The target, a Sel1 repeat family protein from Alphaproteobacteria: MVAFALAQPAFAAPLDDANAAYQRGNYAGAETILLPLAEGGNAYAQYRLGLVYLEATGEMRSPEEAAKWFESAALQGQPHAQYKLGILYVNGNGVPKDFVQAYMWLSLSTRHIAGSGSEAVRQRDLLVPRMSSSQLSDAKKLVRTWRPVKFDPDAVPQR

The starting design, a 63-residue minibinder: MSEEAERLFEEAFRELERKFDAGEAEFQDFVEFFRRMSAAGVKLTPEQYKRFFALFQRWRRAQ

Co-folded model of the target and the binder:
Amino acid sequence: MVAFALAQPAFAAPLDDANAAYQRGNYAGAETILLPLAEGGNAYAQYRLGLVYLEATGEMRSPEEAAKWFESAALQGQPHAQYKLGILYVNGNGVPKDFVQAYMWLSLSTRHIAGSGSEAVRQRDLLVPRMSSSQLSDAKKLVRTWRPVKFDPDAVPQR
Amino acid sequence: MSEEAERLFEEAFRELERKFDAGEAEFQDFVEFFRRMSAAGVKLTPEQYKRFFALFQRWRRAQ
Repeated sequence: MVAFALAQPAFAAPLDDANAAYQRGNYAGAETILLPLAEGGNAYAQYRLGLVYLEATGEMRSPEEAAKWFESAALQGQPHAQYKLGILYVNGNGVPKDFVQAYMWLSLSTRHIAGSGSEAVRQRDLLVPRMSSSQLSDAKKLVRTWRPVKFDPDAVPQR
Repeated sequence: MSEEAERLFEEAFRELERKFDAGEAEFQDFVEFFRRMSAAGVKLTPEQYKRFFALFQRWRRAQ
């Protein structure tokens, strides 16, 4: 297994190749590898594809596309995508600014990152003074009620 | 996916669609959808997830 967040061993080698391309700044190469995996529902590939659209230069850079892919991964519980999406909502980058969603996604991302000193905790704490009491109450309720959805590519309808 | 699981998805999803079509859907309604699926032990098929996500993206753009 290449990383804990990878969905299946069969995807480990393409994800390693995509990560290598990304680290070298070859965002087009990373996109080519990641896109079919992300479209197939792989949450880690969706997170990495979001990074490609956020970090690329020129016409390839698209915070709107990044937000879309981060949202798909975040709904599946991918913690790094939840963190990135939270930051996008803090700043209104690719999505309309929304402190309630920002707080929720930053908070959820901490469930898989140990320690009170995590960057997600720091960013959430910086956000709180900018929120109304009703916004904070709403966000905390969302954190308590939220559950990750998992799609099951092996699920077959009985009929 | 069992026939019961498919029916539970369709019921919850149509309820969410009705709220969206009425202009009454809020982000909490999308969170509640997943809580209901989790409570019922329902894992979504790829097609069901695509349908949900398409509705969510339409809702987000309407904000």

The site combined a helical surface of the target, including K68, E71, S72, L75, Q101, M104, W105 and L142, with a loop running from W146 toward Q158. The binder began with its second and third helices against this site and its connecting loop alongside the target's, where binder L44 made backbone hydrogen bonds to target K150 and D152. All structures and effects described here were computed, not measured, with each effect based on a score for the predicted interface.

## Round 1: F53L/F56L/Q57H

F53L/F56L/Q57H, in the binder's third helix, was predicted to strengthen binding. F53 had rested on target K68, E71, S72 and L75, and F56 on E71 and L75; the smaller leucines touched only S72 and E71, respectively. H57 preserved the hydrogen bond to target E71 and added contact with K68. Smaller side chains may have let the helix settle better, although no single edit could be credited. This design became the current lead.

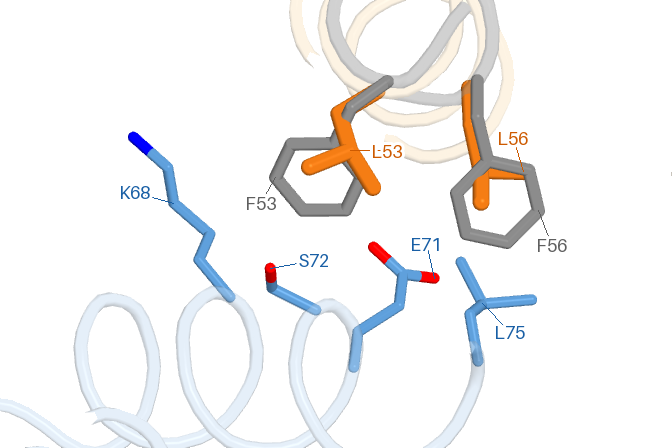
F53L and F56L beside target K68, E71, S72 and L75, with old side chains in gray, new ones in orange and target residues in blue. Dashes in these pictures mark polar contacts in a single prediction; some don't hold up in repeat predictions, and the text doesn't count them.

## Round 2: F27T/V31Q/R35H/K43N

F27T/V31Q/R35H/K43N was expected to reduce affinity sharply, and was discarded. Binder F27 had covered target Q101, M104, W105 and L142, with V31 against L142, T145 and W146. Binder R35 and K43 had lain along target T145, R147 and K150 to D152. The variant had no reliable placement. Putting polar residues over a largely hydrophobic patch was a plausible cause, though the other two edits could have contributed.

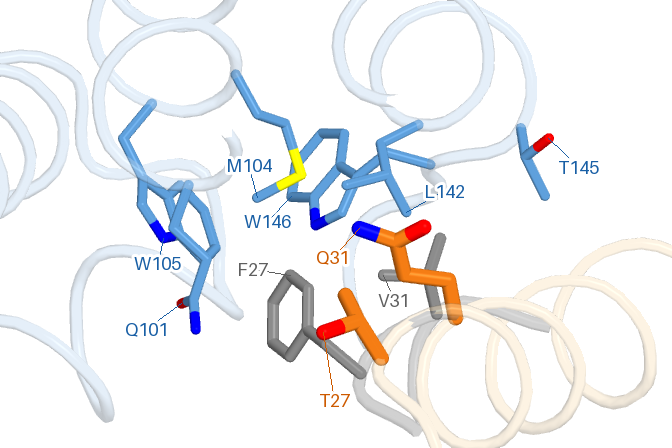
V31Q and F27T, laid onto the earlier design's pose, near target Q101, M104, W105, L142, T145 and W146.

## Round 3: Q28E

Q28E, in the second helix, was predicted to destabilize the complex severely. Both side chains touched target L142, but glutamate brought a negative charge close to target D138, and binder V31 and R35 lost contact with T145. Since the two residues are nearly the same shape, charge repulsion was the likely explanation. The current lead kept Q28.

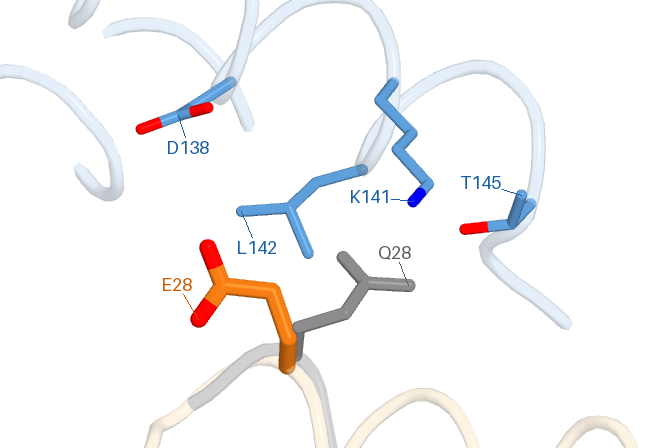
Q28E among target D138, K141, L142 and T145.

## Round 4: F34K

With F34K, the binder was predicted to bind far more weakly. The phenylalanine, in the second helix, had sat against target L75 and V149, and the lysine variant could not be positioned with confidence. A charged group between two aliphatic side chains would probably lose water without gaining a partner. The edit was dropped.

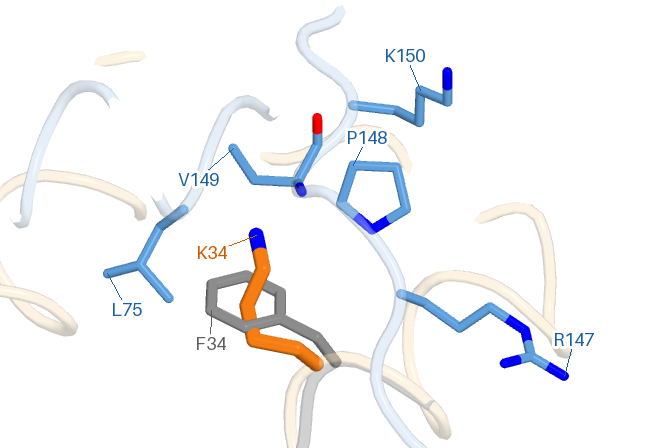
F34K, laid onto the earlier design's pose, with target L75 and R147 to K150.

## Round 5: F34A

F34A was predicted to stabilize the complex, and gave a new lead. Alanine touched target V149 but no longer L75, and the binder shifted on the target. Binder F27 left Q101, M104 and L142 for E71 and L75, while the backbone of binder M1 formed a hydrogen bond to target Q158. The ring at position 34 was thus dispensable, and removing it apparently allowed a better fit. The trouble with lysine had more likely been its charge or length.

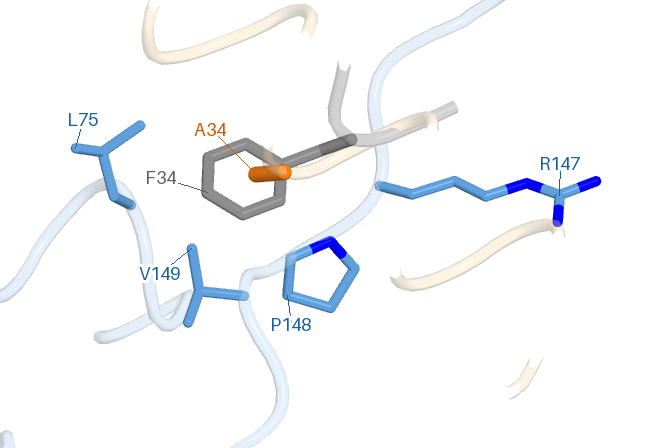
F34A with target L75, R147, P148 and V149.

## Round 6: A34R/A39M/L56M

A34R/A39M/L56M was far inferior by the score and was set aside. Binder A34 had contacted target V149, A39 had grazed R147, and L56 had lain on S72 and L75. No dependable pose emerged for the variant. Arginine repeated the long, positive side chain tried at position 34 in round 4, making it the main suspect, but the methionines were not tested separately.

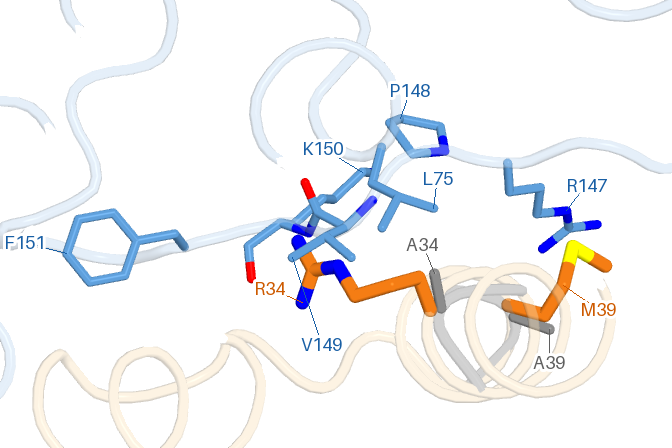
A34R and A39M, laid onto the earlier design's pose, near target L75 and R147 to F151.

## Round 7: R60K

R60K, near the end of the third helix, was predicted to weaken binding greatly. Lysine retained arginine's salt bridge to target E71 and hydrogen bond to Y89, but lost its packing against K68 and V95. Binder F27 also moved off E71, L75 and W105, back toward Q101, M104 and L142. Positive charge alone was evidently insufficient; the broad, flat guanidinium group may have helped hold the binder in place. R60 stayed.

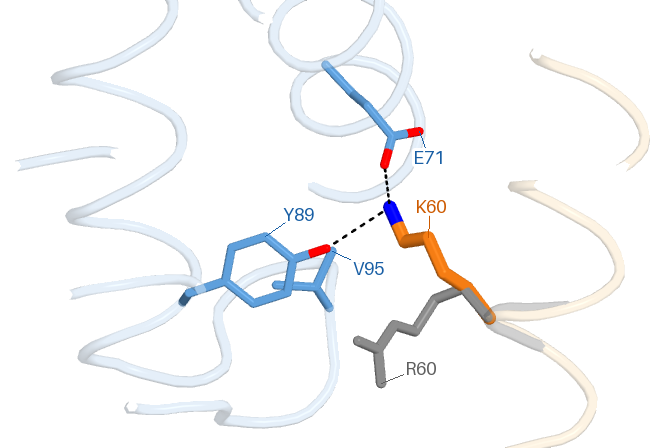
R60K with target E71, Y89 and V95, the old binder laid onto the new pose.

## Round 8: V31F

V31F was expected to enhance affinity. In the current lead, this second-helix valine reached only target L75. Phenylalanine kept that contact and extended to Q101, M104, W105, L142 and W146, while binder F27 replaced Q28 against Q101. The ring appeared to fill the hydrophobic pocket that F27 had largely vacated in round 5, which would repay even the loss of Q28's hydrogen bond to Q101. The edit was carried forward.

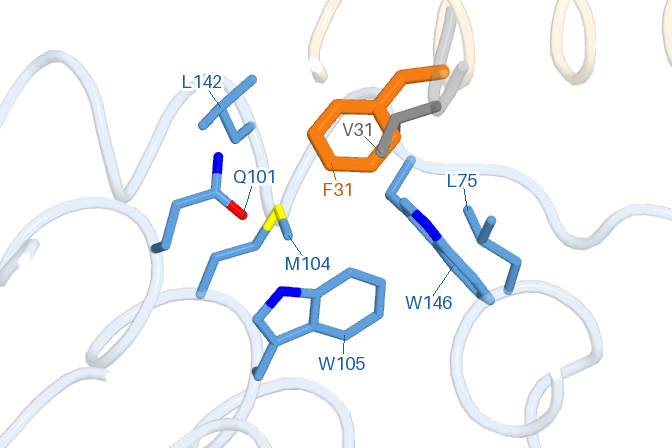
V31F among target L75, Q101, M104, W105, L142 and W146.

## Round 9: F27P/L53E/L56F/H57M

A steep loss of affinity was predicted for F27P/L53E/L56F/H57M. Binder F27 had spanned target E71, L75, Y89, Q101 and W105. In the third helix, L53 had met target E39 and W69, L56 had met S72 and L75, and H57 had donated or accepted a hydrogen bond at S72. The variant's placement was uncertain. Proline can distort a helix, glutamate could repel E39, and methionine lacks histidine's hydrogen-bonding ring, so several causes were possible. The current lead stood.

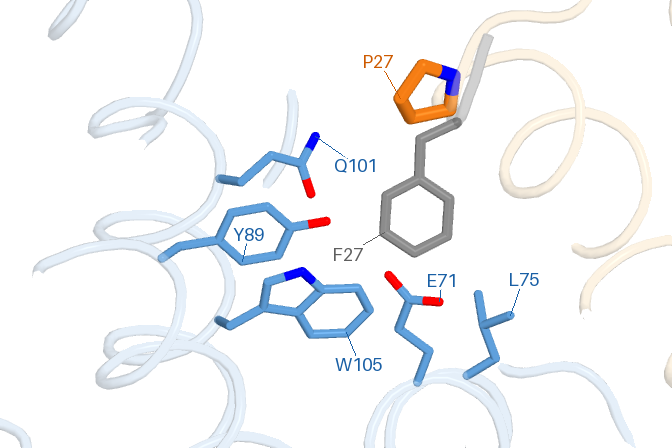
F27P, laid onto the earlier design's pose, with target E71, L75, Y89, Q101 and W105.

## Round 10: E6R

E6R left predicted binding essentially unchanged and was not adopted. The glutamate, in the first helix, had no consistent contact with the target, and arginine merely brushed target Q158. This position was probably too peripheral for a charge reversal to matter.

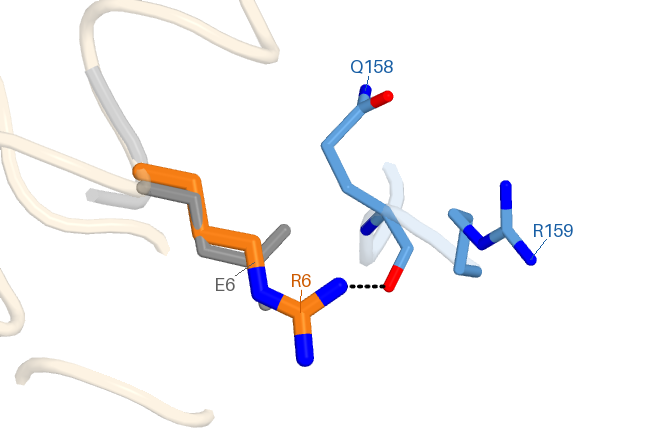
E6R near target Q158 and R159.

## Round 11: Y49M

Y49M, in the third helix, was about level with the current lead by the score. Tyrosine had contacted target G41, Q76 and F151, with hydrogen bonds to Q46 and Q76. Methionine kept only the packing on Q76 and F151, while binder L44 gained contact with target V149 and L53 moved from E39 to S72. The hydrogen bonds seemed either to add little or to be offset by this repacking. Y49 remained for the next round.

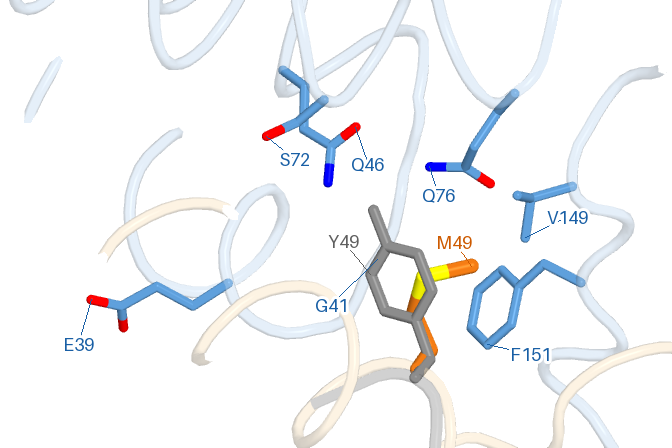
Y49M with target E39, G41, Q46, S72, Q76, V149 and F151.

## Round 12: P46R/Y49F/L53M/H57R

P46R/Y49F/L53M/H57R was predicted to destabilize the complex substantially, and was rejected. R46 touched target F151 instead of P153 and A155, F49 lacked tyrosine's hydrogen bonds, and M53 moved to S72 and L75. R57 gave up histidine's hydrogen bond to S72 and put a positive charge beside target K68. Since losing the tyrosine hydrogen bonds had been tolerated in round 11, repulsion from K68 was a likelier contributor, although it was not isolated.

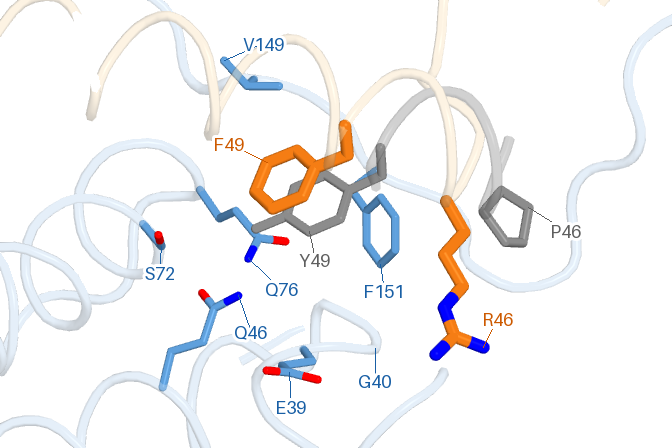
Y49F and P46R with target E39, G40, Q46, S72, Q76, V149 and F151.

## Round 13: L8I/F27H/S38Y/Y49M

The L8I/F27H/S38Y/Y49M variant was predicted to bind more tightly, and took over as the current lead. Position 8 made no lasting target contact with either side chain. H27 traded phenylalanine's broad packing for a hydrogen bond and contact with target Q101. Y38, in the second helix, extended serine's contact with target R147 to P148 and K150, and M49 packed as in round 11.

Because Y49M alone had been neutral, the gain plausibly came from tyrosine covering more of the loop or histidine pairing with Q101. With F31 in the pocket, position 27 may no longer have needed a hydrophobic ring. The individual contributions remained unresolved.

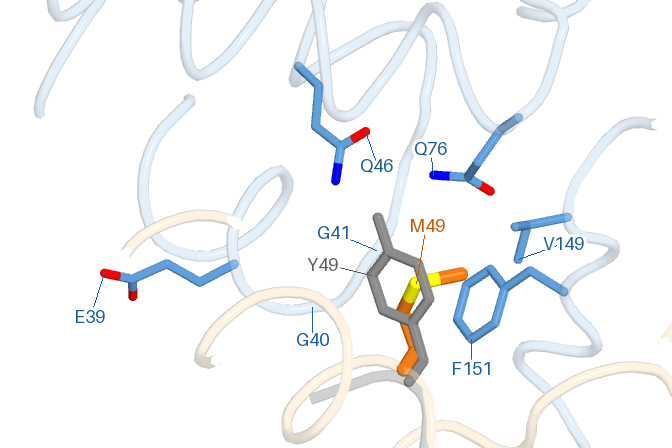
Y49M with target E39, G40, G41, Q46, Q76, V149 and F151.

## Round 14: F52K

F52K was expected to reduce affinity drastically. This third-helix phenylalanine had bridged target L75 and V149, and with lysine the complex had no convincing arrangement. As at position 34, the result suggested that this nonpolar surface poorly accommodated a charge. F52 was retained.

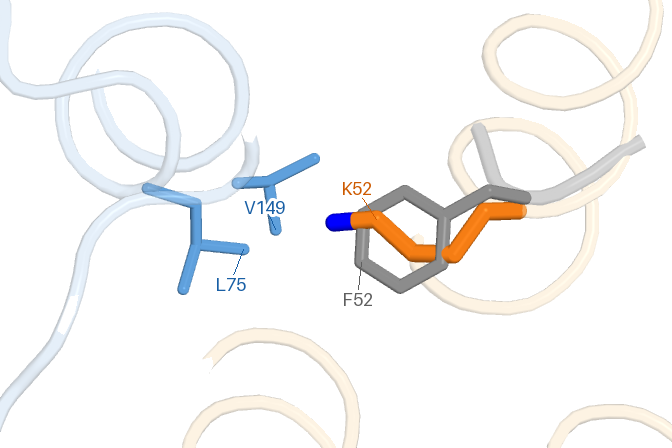
F52K, laid onto the earlier design's pose, with target L75 and V149.

## Round 15: E3F/F31M/L53F/R60E

E3F/F31M/L53F/R60E was predicted to weaken binding markedly, and was not kept. F3 stayed at the fringe near target Q158, and F53 added Q76 to its contact with S72. M31 only skimmed target M104, W105 and W146, where phenylalanine had filled the pocket. E60 replaced the salt bridge to target E71 with an apposition of like charges and lost the hydrogen bond to Y89. Rounds 7 and 8 pointed to the last two edits as the probable causes.

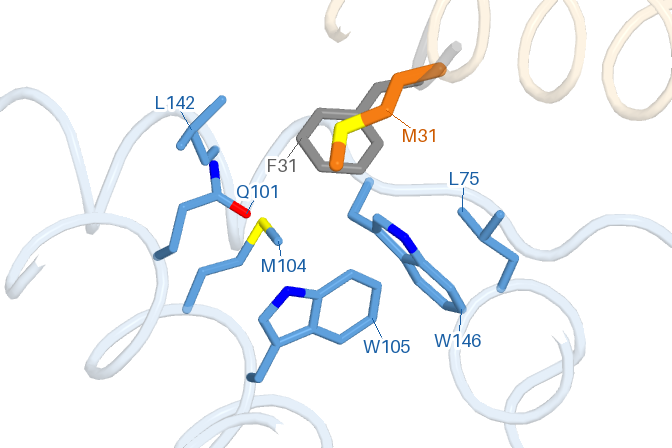
F31M among target L75, Q101, M104, W105, L142 and W146.

## Round 16: P46E

P46E made no appreciable difference to predicted affinity. Proline, at the start of the third helix, had packed against target F151, P153 and A155, whereas glutamate made only glancing contacts with G40, F151 and D152. The contacts did not explain why this loss was tolerated. The current lead kept P46.

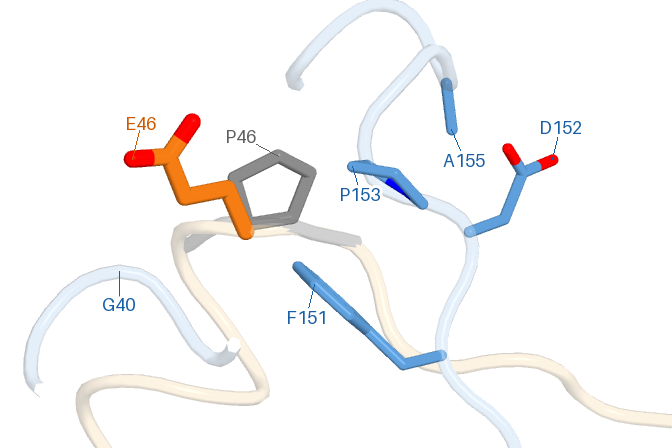
P46E with target G40, F151, D152, P153 and A155.

## The final design and what the target favored

The best design was that of round 13, combining L8I/F27H/V31F/F34A/S38Y/Y49M/F53L/F56L/Q57H. It was far superior to the start by the score, and its interface was predicted with confidence.

Its sequence: MSEEAERIFEEAFRELERKFDAGEAEHQDFFEFARRMYAAGVKLTPEQMKRFLALLHRWRRAQ

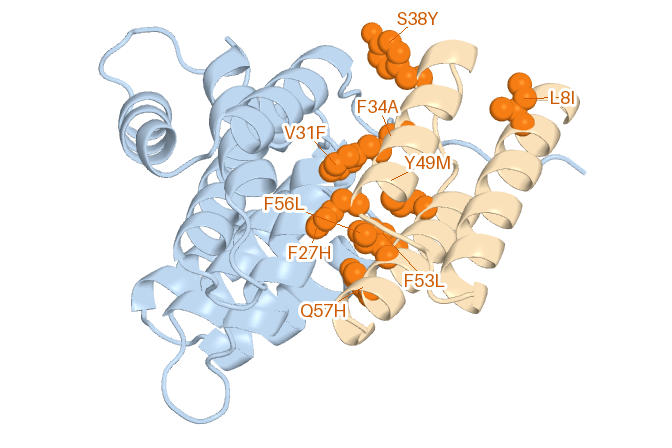
The whole final complex, with the target in pale blue, the binder in pale orange and side chains that differ from the start as orange spheres.

The predictions favored a hydrophobic center, with binder F31 in the pocket lined by target M104, W105, L142 and W146, F52 across target L75 and V149, and a small alanine at binder position 34. Beside this center, they preferred arginine to lysine at binder position 60, facing target E71, Y89 and V95. Binder L44 kept its backbone pairing with the target loop from start to finish, though it was never edited.

Binder H27 at target Q101, Y38 along the loop, and L53, L56 and H57 around target E71 and S72 were favored only within combined edits. Binder positions 6, 46 and 49 each tolerated the single edit tried there. The predictions argued against lysine at binder positions 34 and 52 and a negative charge at 28, near target D138. Less directly, they also disfavored a positive charge at 57, beside target K68, and a negative one at 60, beside target E71.